Interviewer: The target is a GatB/YqeY domain-containing protein from the Bacteroidota/Chlorobiota group: MSLKDKINIDLNNAIKAKDSVRIDTLRSIRAEILKMDKSGMNREMTQDEEIQLLNKQAKMRKEAMEMFLQGGRQELVDREKLQLDVINEYLPKQMSENEAKAVVDNIIINAGEVTQKDFGKIMGEVMKQLKGKIDGKIIQDLVKSKLS

The starting minibinder is: MSKAERALEIIEEAMNGRLPPDEAVKELLRVYKSGPGDARLRRALEAIREEVGKLSDSEIISKLIKAVKEAMR

Predicted complex (target, then binder):
Amino acid sequence: MSLKDKINIDLNNAIKAKDSVRIDTLRSIRAEILKMDKSGMNREMTQDEEIQLLNKQAKMRKEAMEMFLQGGRQELVDREKLQLDVINEYLPKQMSENEAKAVVDNIIINAGEVTQKDFGKIMGEVMKQLKGKIDGKIIQDLVKSKLS
Amino acid sequence: MSKAERALEIIEEAMNGRLPPDEAVKELLRVYKSGPGDARLRRALEAIREEVGKLSDSEIISKLIKAVKEAMR
């Protein structure tokens, strides 16, 4: 089921439930989907495009939370957090940084005494286990921090 | 209502789809039309206005959030 189809169904349900937070969130996502359709693609969004759209929406809410906090509007901060939680429902579940850290630690322990010169070897082994389960940049940063 | 409070309302409306981004920029420029304290934000808003139609609604709104956030520091 595409993101467009899920959003349309869930928006109808949110309207019936009078859930204003979900209504506003889902309308924002739908508006972005419709603008992509108007761009003339004439095809379904890929999963990567759907994830990118959702991540942009989440980032906007995080930045808005900072702005509202600076303006002393805690009630708007709280509302944006609830909308961010709704957006996160549509994103694929990712391995946590703590889970990734545990995997990296075990690989380093099993490798014995390692130094920064072992970065490529350790990184290769970590990628075998974590590729696709967490952001590769997070993996790289974890390995760098453990070997620094 | 202060300029900052009005700006936050404008951005909240744009984020929730109740105000088109081009209208949000116009309203923000109306709020910050004069004064030395407004000049930096007004220049940022003018730059963002030139990008309307070139960037997505989300990208424009994100730029508005950043500009107002910086002005409130």

Designer: Every structure here is computed, and every verdict on binding comes from a prediction of the interface rather than a measurement.

Interviewer: Quick check on E12→Y in the binder: gain, loss, or wash?

Designer: A predicted gain, and this candidate becomes the working design. The glutamate in helix 1 lies against target F68 and L76. Tyrosine keeps both, and also rests against target R79 and hydrogen-bonds to it. A ring tipped with a hydroxyl plausibly suits this greasy patch with its polar edge.

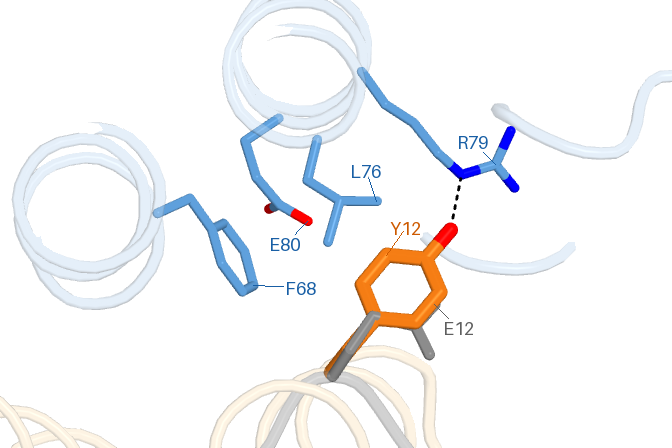
E12→Y beside target F68, L76, R79 and E80, with the old side chain gray, the new one orange and target residues blue. Dashes in these pictures mark polar contacts in a single prediction; only those that persist from model to model count as bonds in the text.

Interviewer: Tell me whether Y12→E + K69→M gains or loses affinity.

Designer: Neither; predicted affinity is about unchanged, so the working design stays. Glutamate gives up target L76 and R79 and sits near the similarly charged D24. In helix 4, methionine trades a salt bridge to target E66 for packing. It may offset the loss of tyrosine, but its effect isn't isolated.

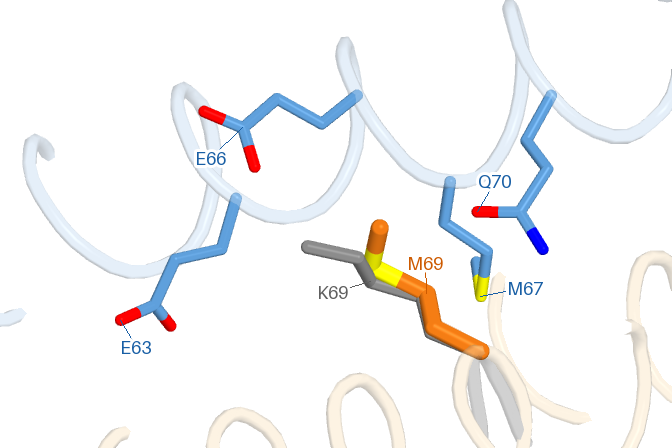
K69→M with target E63, E66, M67 and Q70.

Interviewer: What consequence does S58→N + M72→Y have for binding?

Designer: Predicted binding becomes weaker, and the pair is dropped. Both sit in helix 4. Asparagine keeps serine's hydrogen bond to target E32 but loses Q57 and K56. Tyrosine only grazes target Q70 and G71, where methionine rested against Q70. Either replacement could be responsible.

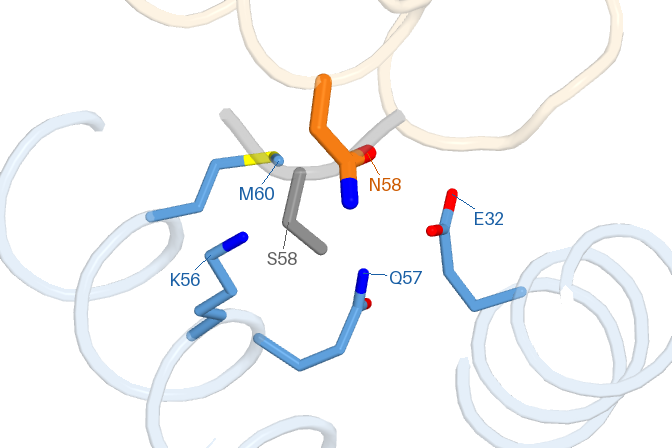
S58→N with target E32, K56, Q57 and M60.

Interviewer: Is I11→L neutral as far as binding goes?

Designer: Yes, it is predicted to be neutral, and I11 stays. Both side chains reach from helix 1 to target M67. They are equally large and similarly hydrophobic, so this contact seems to tolerate different branching.

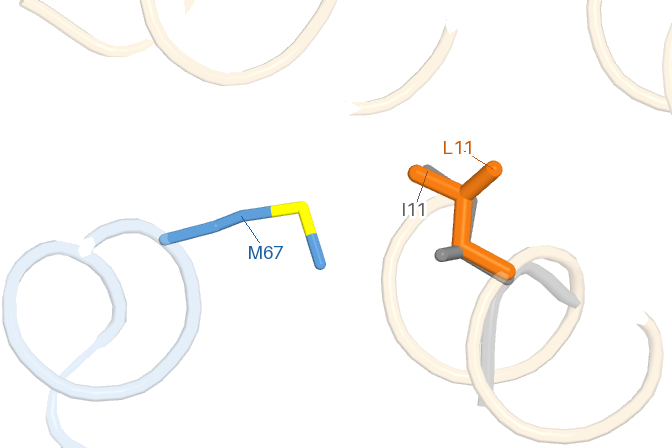
I11→L beside target M67.

Interviewer: And I11→W: gain, loss, or wash?

Designer: A large predicted loss, so it is discarded. Tryptophan meets target M60 and E63 instead of M67, and the binder sits differently on the target. The double ring is probably too bulky for the original arrangement.

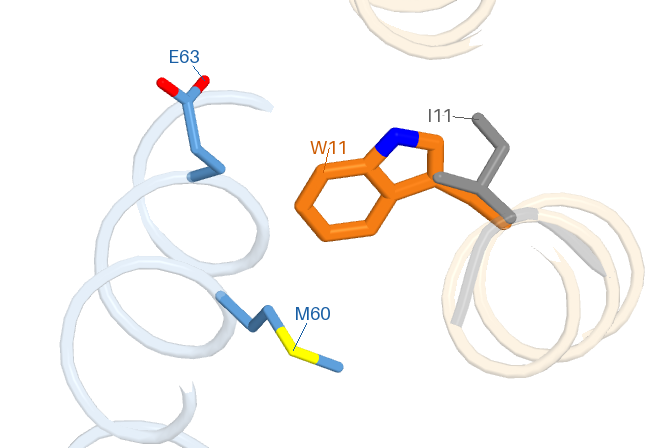
I11→W with target M60 and E63, the old binder laid onto the new pose.

Interviewer: Does L8→Y + I65→Q gain or lose affinity?

Designer: It loses a great deal of predicted affinity and isn't kept. In helix 1, tyrosine retains leucine's contacts with target M67 and F68 and adds G71 and R73. In helix 4, isoleucine lay against target M60, E63, A64 and M67; glutamine keeps A64 and M67 and hydrogen-bonds to the M60 backbone. Binder E59 also loses its salt bridge to target K56. I suspect the cost of burying a polar amide, though neither replacement appears alone.

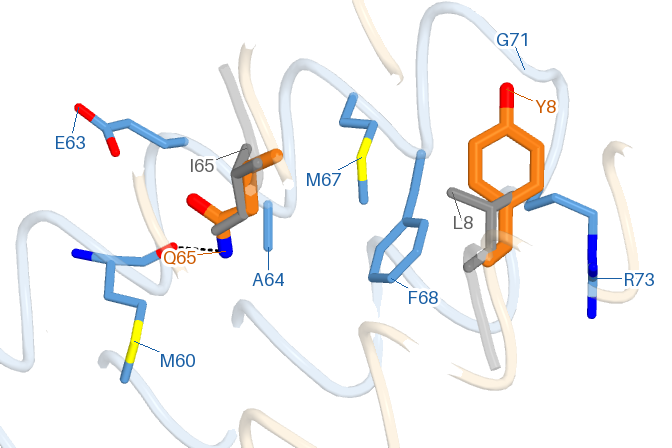
L8→Y + I65→Q with target M60, E63, A64, M67, F68, G71 and R73.

Interviewer: What does I11→F + M72→N do to binding?

Designer: Modelled binding weakens, so neither carries forward. Phenylalanine still meets target M67, but the shorter, polar asparagine lets go of Q70, and binder K69 loses its backbone hydrogen bond to that residue. The cause could be that looser hold, the added bulk at binder position 11, or both.

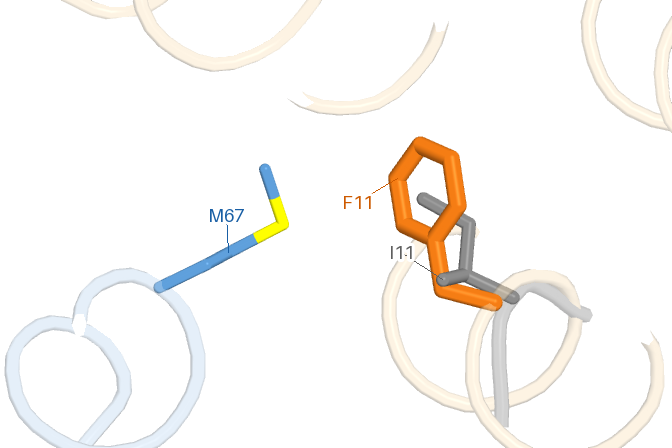
I11→F beside target M67.

Interviewer: Is L28→I + M72→L a neutral change?

Designer: Yes, by prediction, and the working design stands. Binder position 28, in helix 2, makes no lasting contact with the target either way. Leucine at 72 leans on target Q70 as methionine does, suggesting that another aliphatic side chain can serve there.

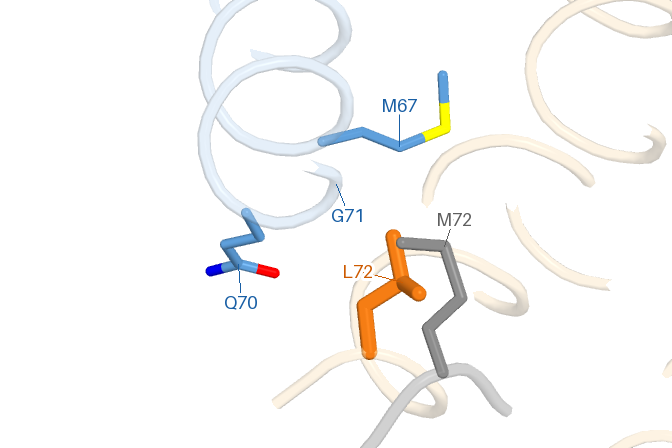
M72→L with target M67, Q70 and G71.

Interviewer: Quick check on Y12→E + N16→S: gain, loss, or wash?

Designer: A predicted wash, so Y12 and N16 remain. Glutamate loses target R79, while serine, at the end of helix 1, gives up asparagine's contact with target D24 and hydrogen bond to Q83. Binder K69 gains a salt bridge to target E63, but the contacts don't really explain why those losses cost so little.

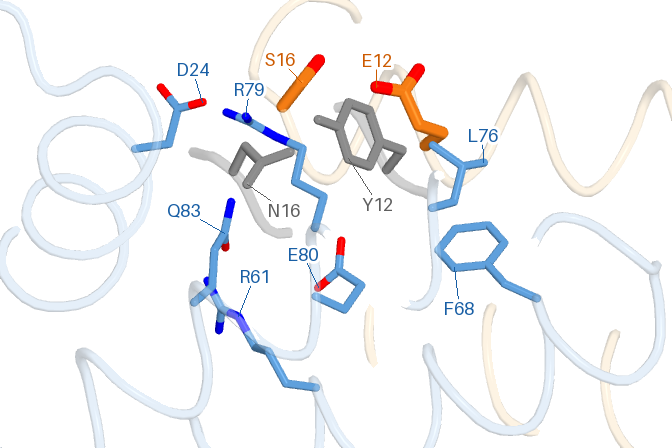
Y12→E + N16→S with target D24, R61, F68, L76, R79, E80 and Q83.

Interviewer: Tell me whether the L8→A candidate gains or loses affinity.

Designer: Neither; computed affinity holds, and the replacement isn't adopted. The small alanine loses target M67, keeps F68 and meets R73. Binder E5 and E9 also engage that arginine, E9 through a salt bridge, which may make up for the lost hydrophobic surface.

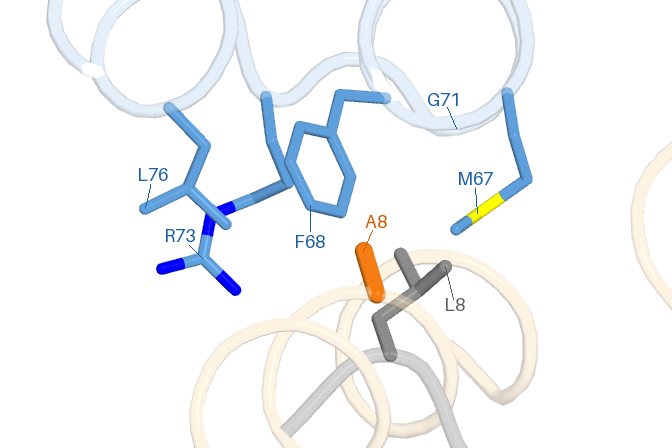
L8→A with target M67, F68, G71, R73 and L76.

Interviewer: What consequence does Y12→E + I65→L have?

Designer: Predicted binding becomes much weaker, and the candidate is set aside. Glutamate forms a salt bridge with target R79, but loses L76 and approaches the negative E80. Leucine keeps target E63, A64 and M67 but misses M60. Earlier candidates tolerate Y12→E, so I suspect binder position 65 needs isoleucine's shape as well as its greasiness. The pairing leaves that unproven.

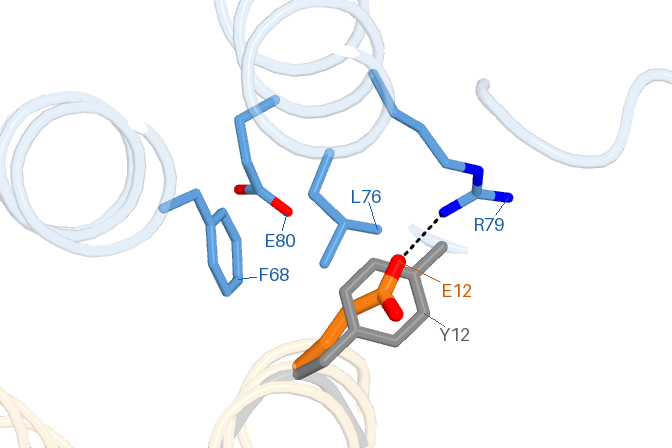
Y12→E with target F68, L76, R79 and E80.

Interviewer: Is L8→F + K66→R neutral for binding?

Designer: No, it's predicted to be beneficial, and both join Y12 in the working design. Phenylalanine extends leucine's coverage of target M67 and F68 to G71 and R73. In helix 4, where lysine had no consistent partner, arginine forms a salt bridge with target E63, despite the positive K59 nearby. Broader packing and charge pairing could each contribute.

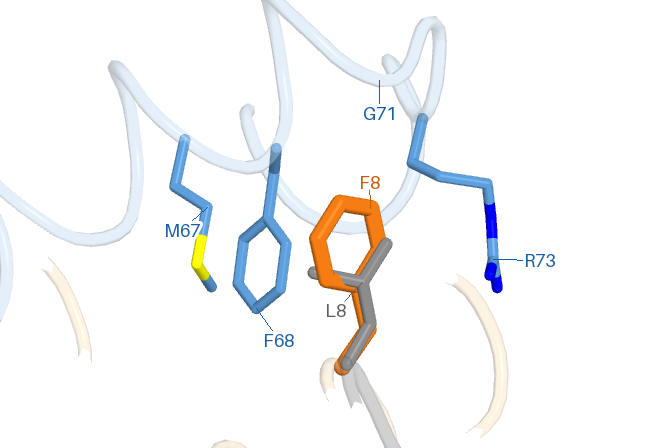
L8→F with target M67, F68, G71 and R73.

Interviewer: G17→A + D57→N: gain, loss, or wash?

Designer: A predicted gain, and both carry forward. In the loop after helix 1, glycine only brushed target S28, whereas alanine's methyl group gives it more surface and it settles against R27. In helix 4, asparagine exchanges aspartate's salt bridge to target K35 for a hydrogen bond and adds a backbone hydrogen bond with E32. Binder L55 gains one with target K35. Removing a negative charge beside target E32 may help, but the credit can't be divided.

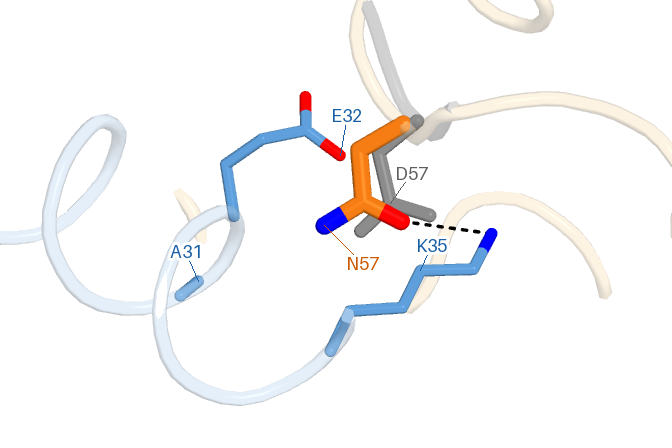
D57→N with target A31, E32 and K35.

Interviewer: Does F8→L + N57→Q gain or lose affinity?

Designer: Neither, in the prediction, so F8 and N57 stay. Leucine gives up target G71 and R73. Glutamine still touches target E32 and K35, losing the hydrogen bond to K35 but making one to the A31 backbone. Either the effects cancel, or the ring at binder position 8 matters little.

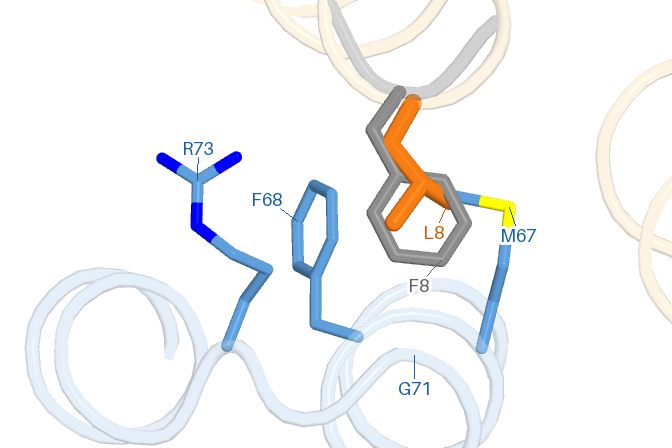
F8→L with target M67, F68, G71 and R73.

Interviewer: What does M72→L do to binding on its own?

Designer: Essentially nothing; expected binding is unchanged, and methionine stays. Either side chain rests against target Q70, in agreement with the earlier candidate that carried this replacement.

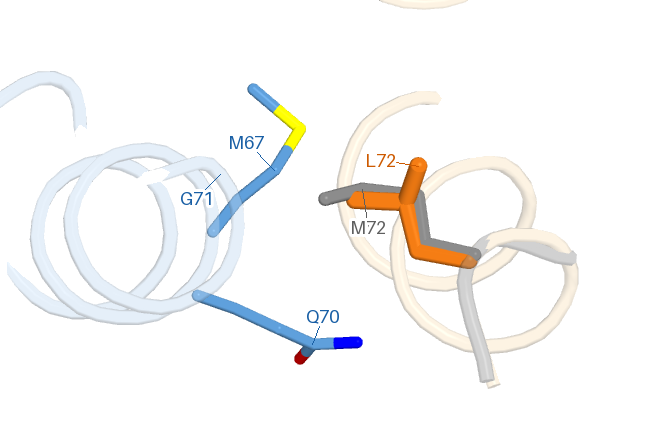
M72→L with target M67, Q70 and G71.

Interviewer: Is S58→P + S62→I a neutral change?

Designer: Yes, as modelled, and the working design is unaltered. Proline gives up serine's hydrogen bonds to target E32 and Q57 but nestles against both, along with K56 and M60. One turn along helix 4, isoleucine swaps a hydrogen bond to target E63 for packing against K59, M60 and E63. Added nonpolar contact may balance the lost bonds.

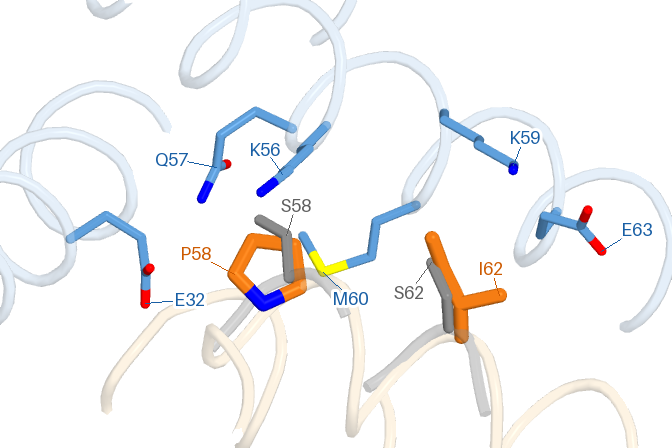
S58→P + S62→I with target E32, K56, Q57, K59, M60 and E63.

Interviewer: Quick check on S58→Q + I60→V: gain, loss, or wash?

Designer: A predicted wash, and neither is kept. The longer glutamine retains a hydrogen bond to target Q57 and reaches the L53 backbone, while binder N57 loses its hydrogen bond to target K35. Valine, also in helix 4, sheds only a glancing contact with that lysine. This looks like an even exchange.

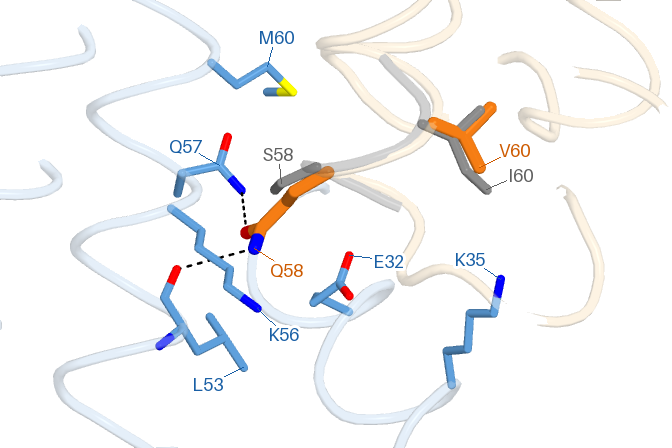
S58→Q + I60→V with target E32, K35, L53, K56, Q57 and M60.

Interviewer: Tell me whether L55→K gains or loses affinity.

Designer: Neither; predicted affinity is about the same, so leucine remains. This binder loop residue holds target K35 through a backbone hydrogen bond in both versions, which probably explains why the side chain makes little difference.

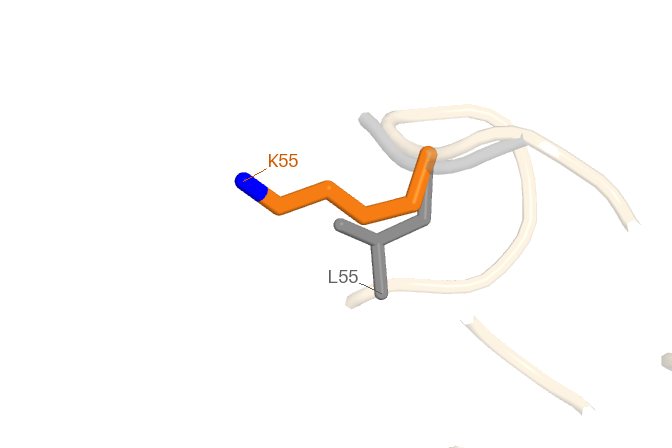
L55→K, with no target residue close enough to be drawn.

Interviewer: What consequence does E50→R + I61→V have for binding?

Designer: None to speak of in the prediction, and the working design stays. Binder position 50, in helix 3, has no regular target partner with either charge. In helix 4, valine meets target M60 just as isoleucine does, so a slightly smaller hydrophobic side chain appears sufficient.

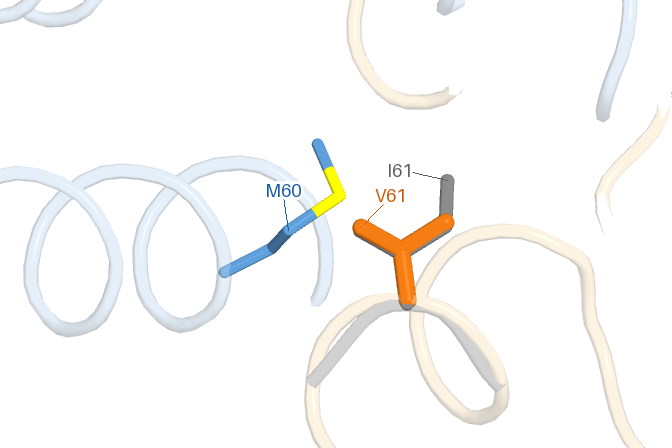
I61→V beside target M60.

Interviewer: Which design comes out best overall?

Designer: The one carrying L8→F + E12→Y + G17→A + D57→N + K66→R. Its predicted binding is far better than the starting design's, and its interface is modelled with confidence. Its sequence is: MSKAERAFEIIYEAMNARLPPDEAVKELLRVYKSGPGDARLRRALEAIREEVGKLSNSEIISKLIRAVKEAMR

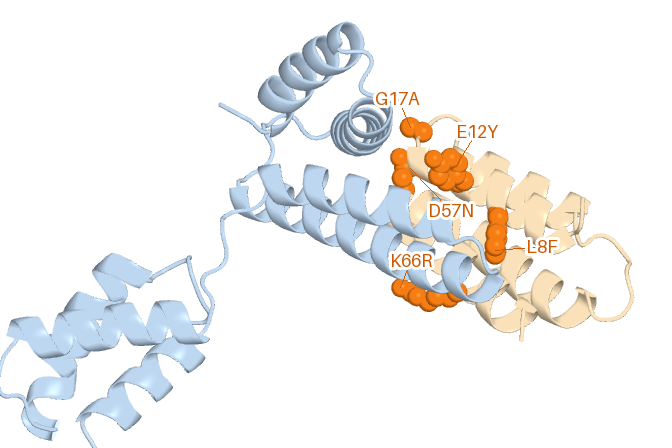
The whole final complex, target pale blue and binder pale orange, with side chains that differ from the start as orange spheres.

Interviewer: So what does this target want from a binder?

Designer: The predictions favor hydrophobic side chains from helices 1 and 4 covering target M60, A64, M67 and F68. On the binder, that means isoleucine or leucine at 11, isoleucine or valine at 61, and probably isoleucine specifically at 65, alongside M15 and V68, which are never varied. Tyrosine at 12, spanning target F68, L76 and R79, is the only replacement that helps in isolation, though some paired candidates do as well without it. Binder position 8 accommodates phenylalanine but also smaller residues, and 72 takes methionine or leucine.

Around that core, they favor binder R66 pairing with target E63, introduced together with binder F8, and a neutral amide at 57 beside target E32 and K35, introduced together with binder A17. Binder position 58 tolerates several side chains, all of which stay in touch with target K56 and Q57.

They argue most directly against tryptophan at binder position 11. Also avoid glutamine or leucine at 65, phenylalanine at 11, asparagine at 58, and tyrosine or asparagine at 72, bearing in mind that each of those shares its predicted loss with another replacement.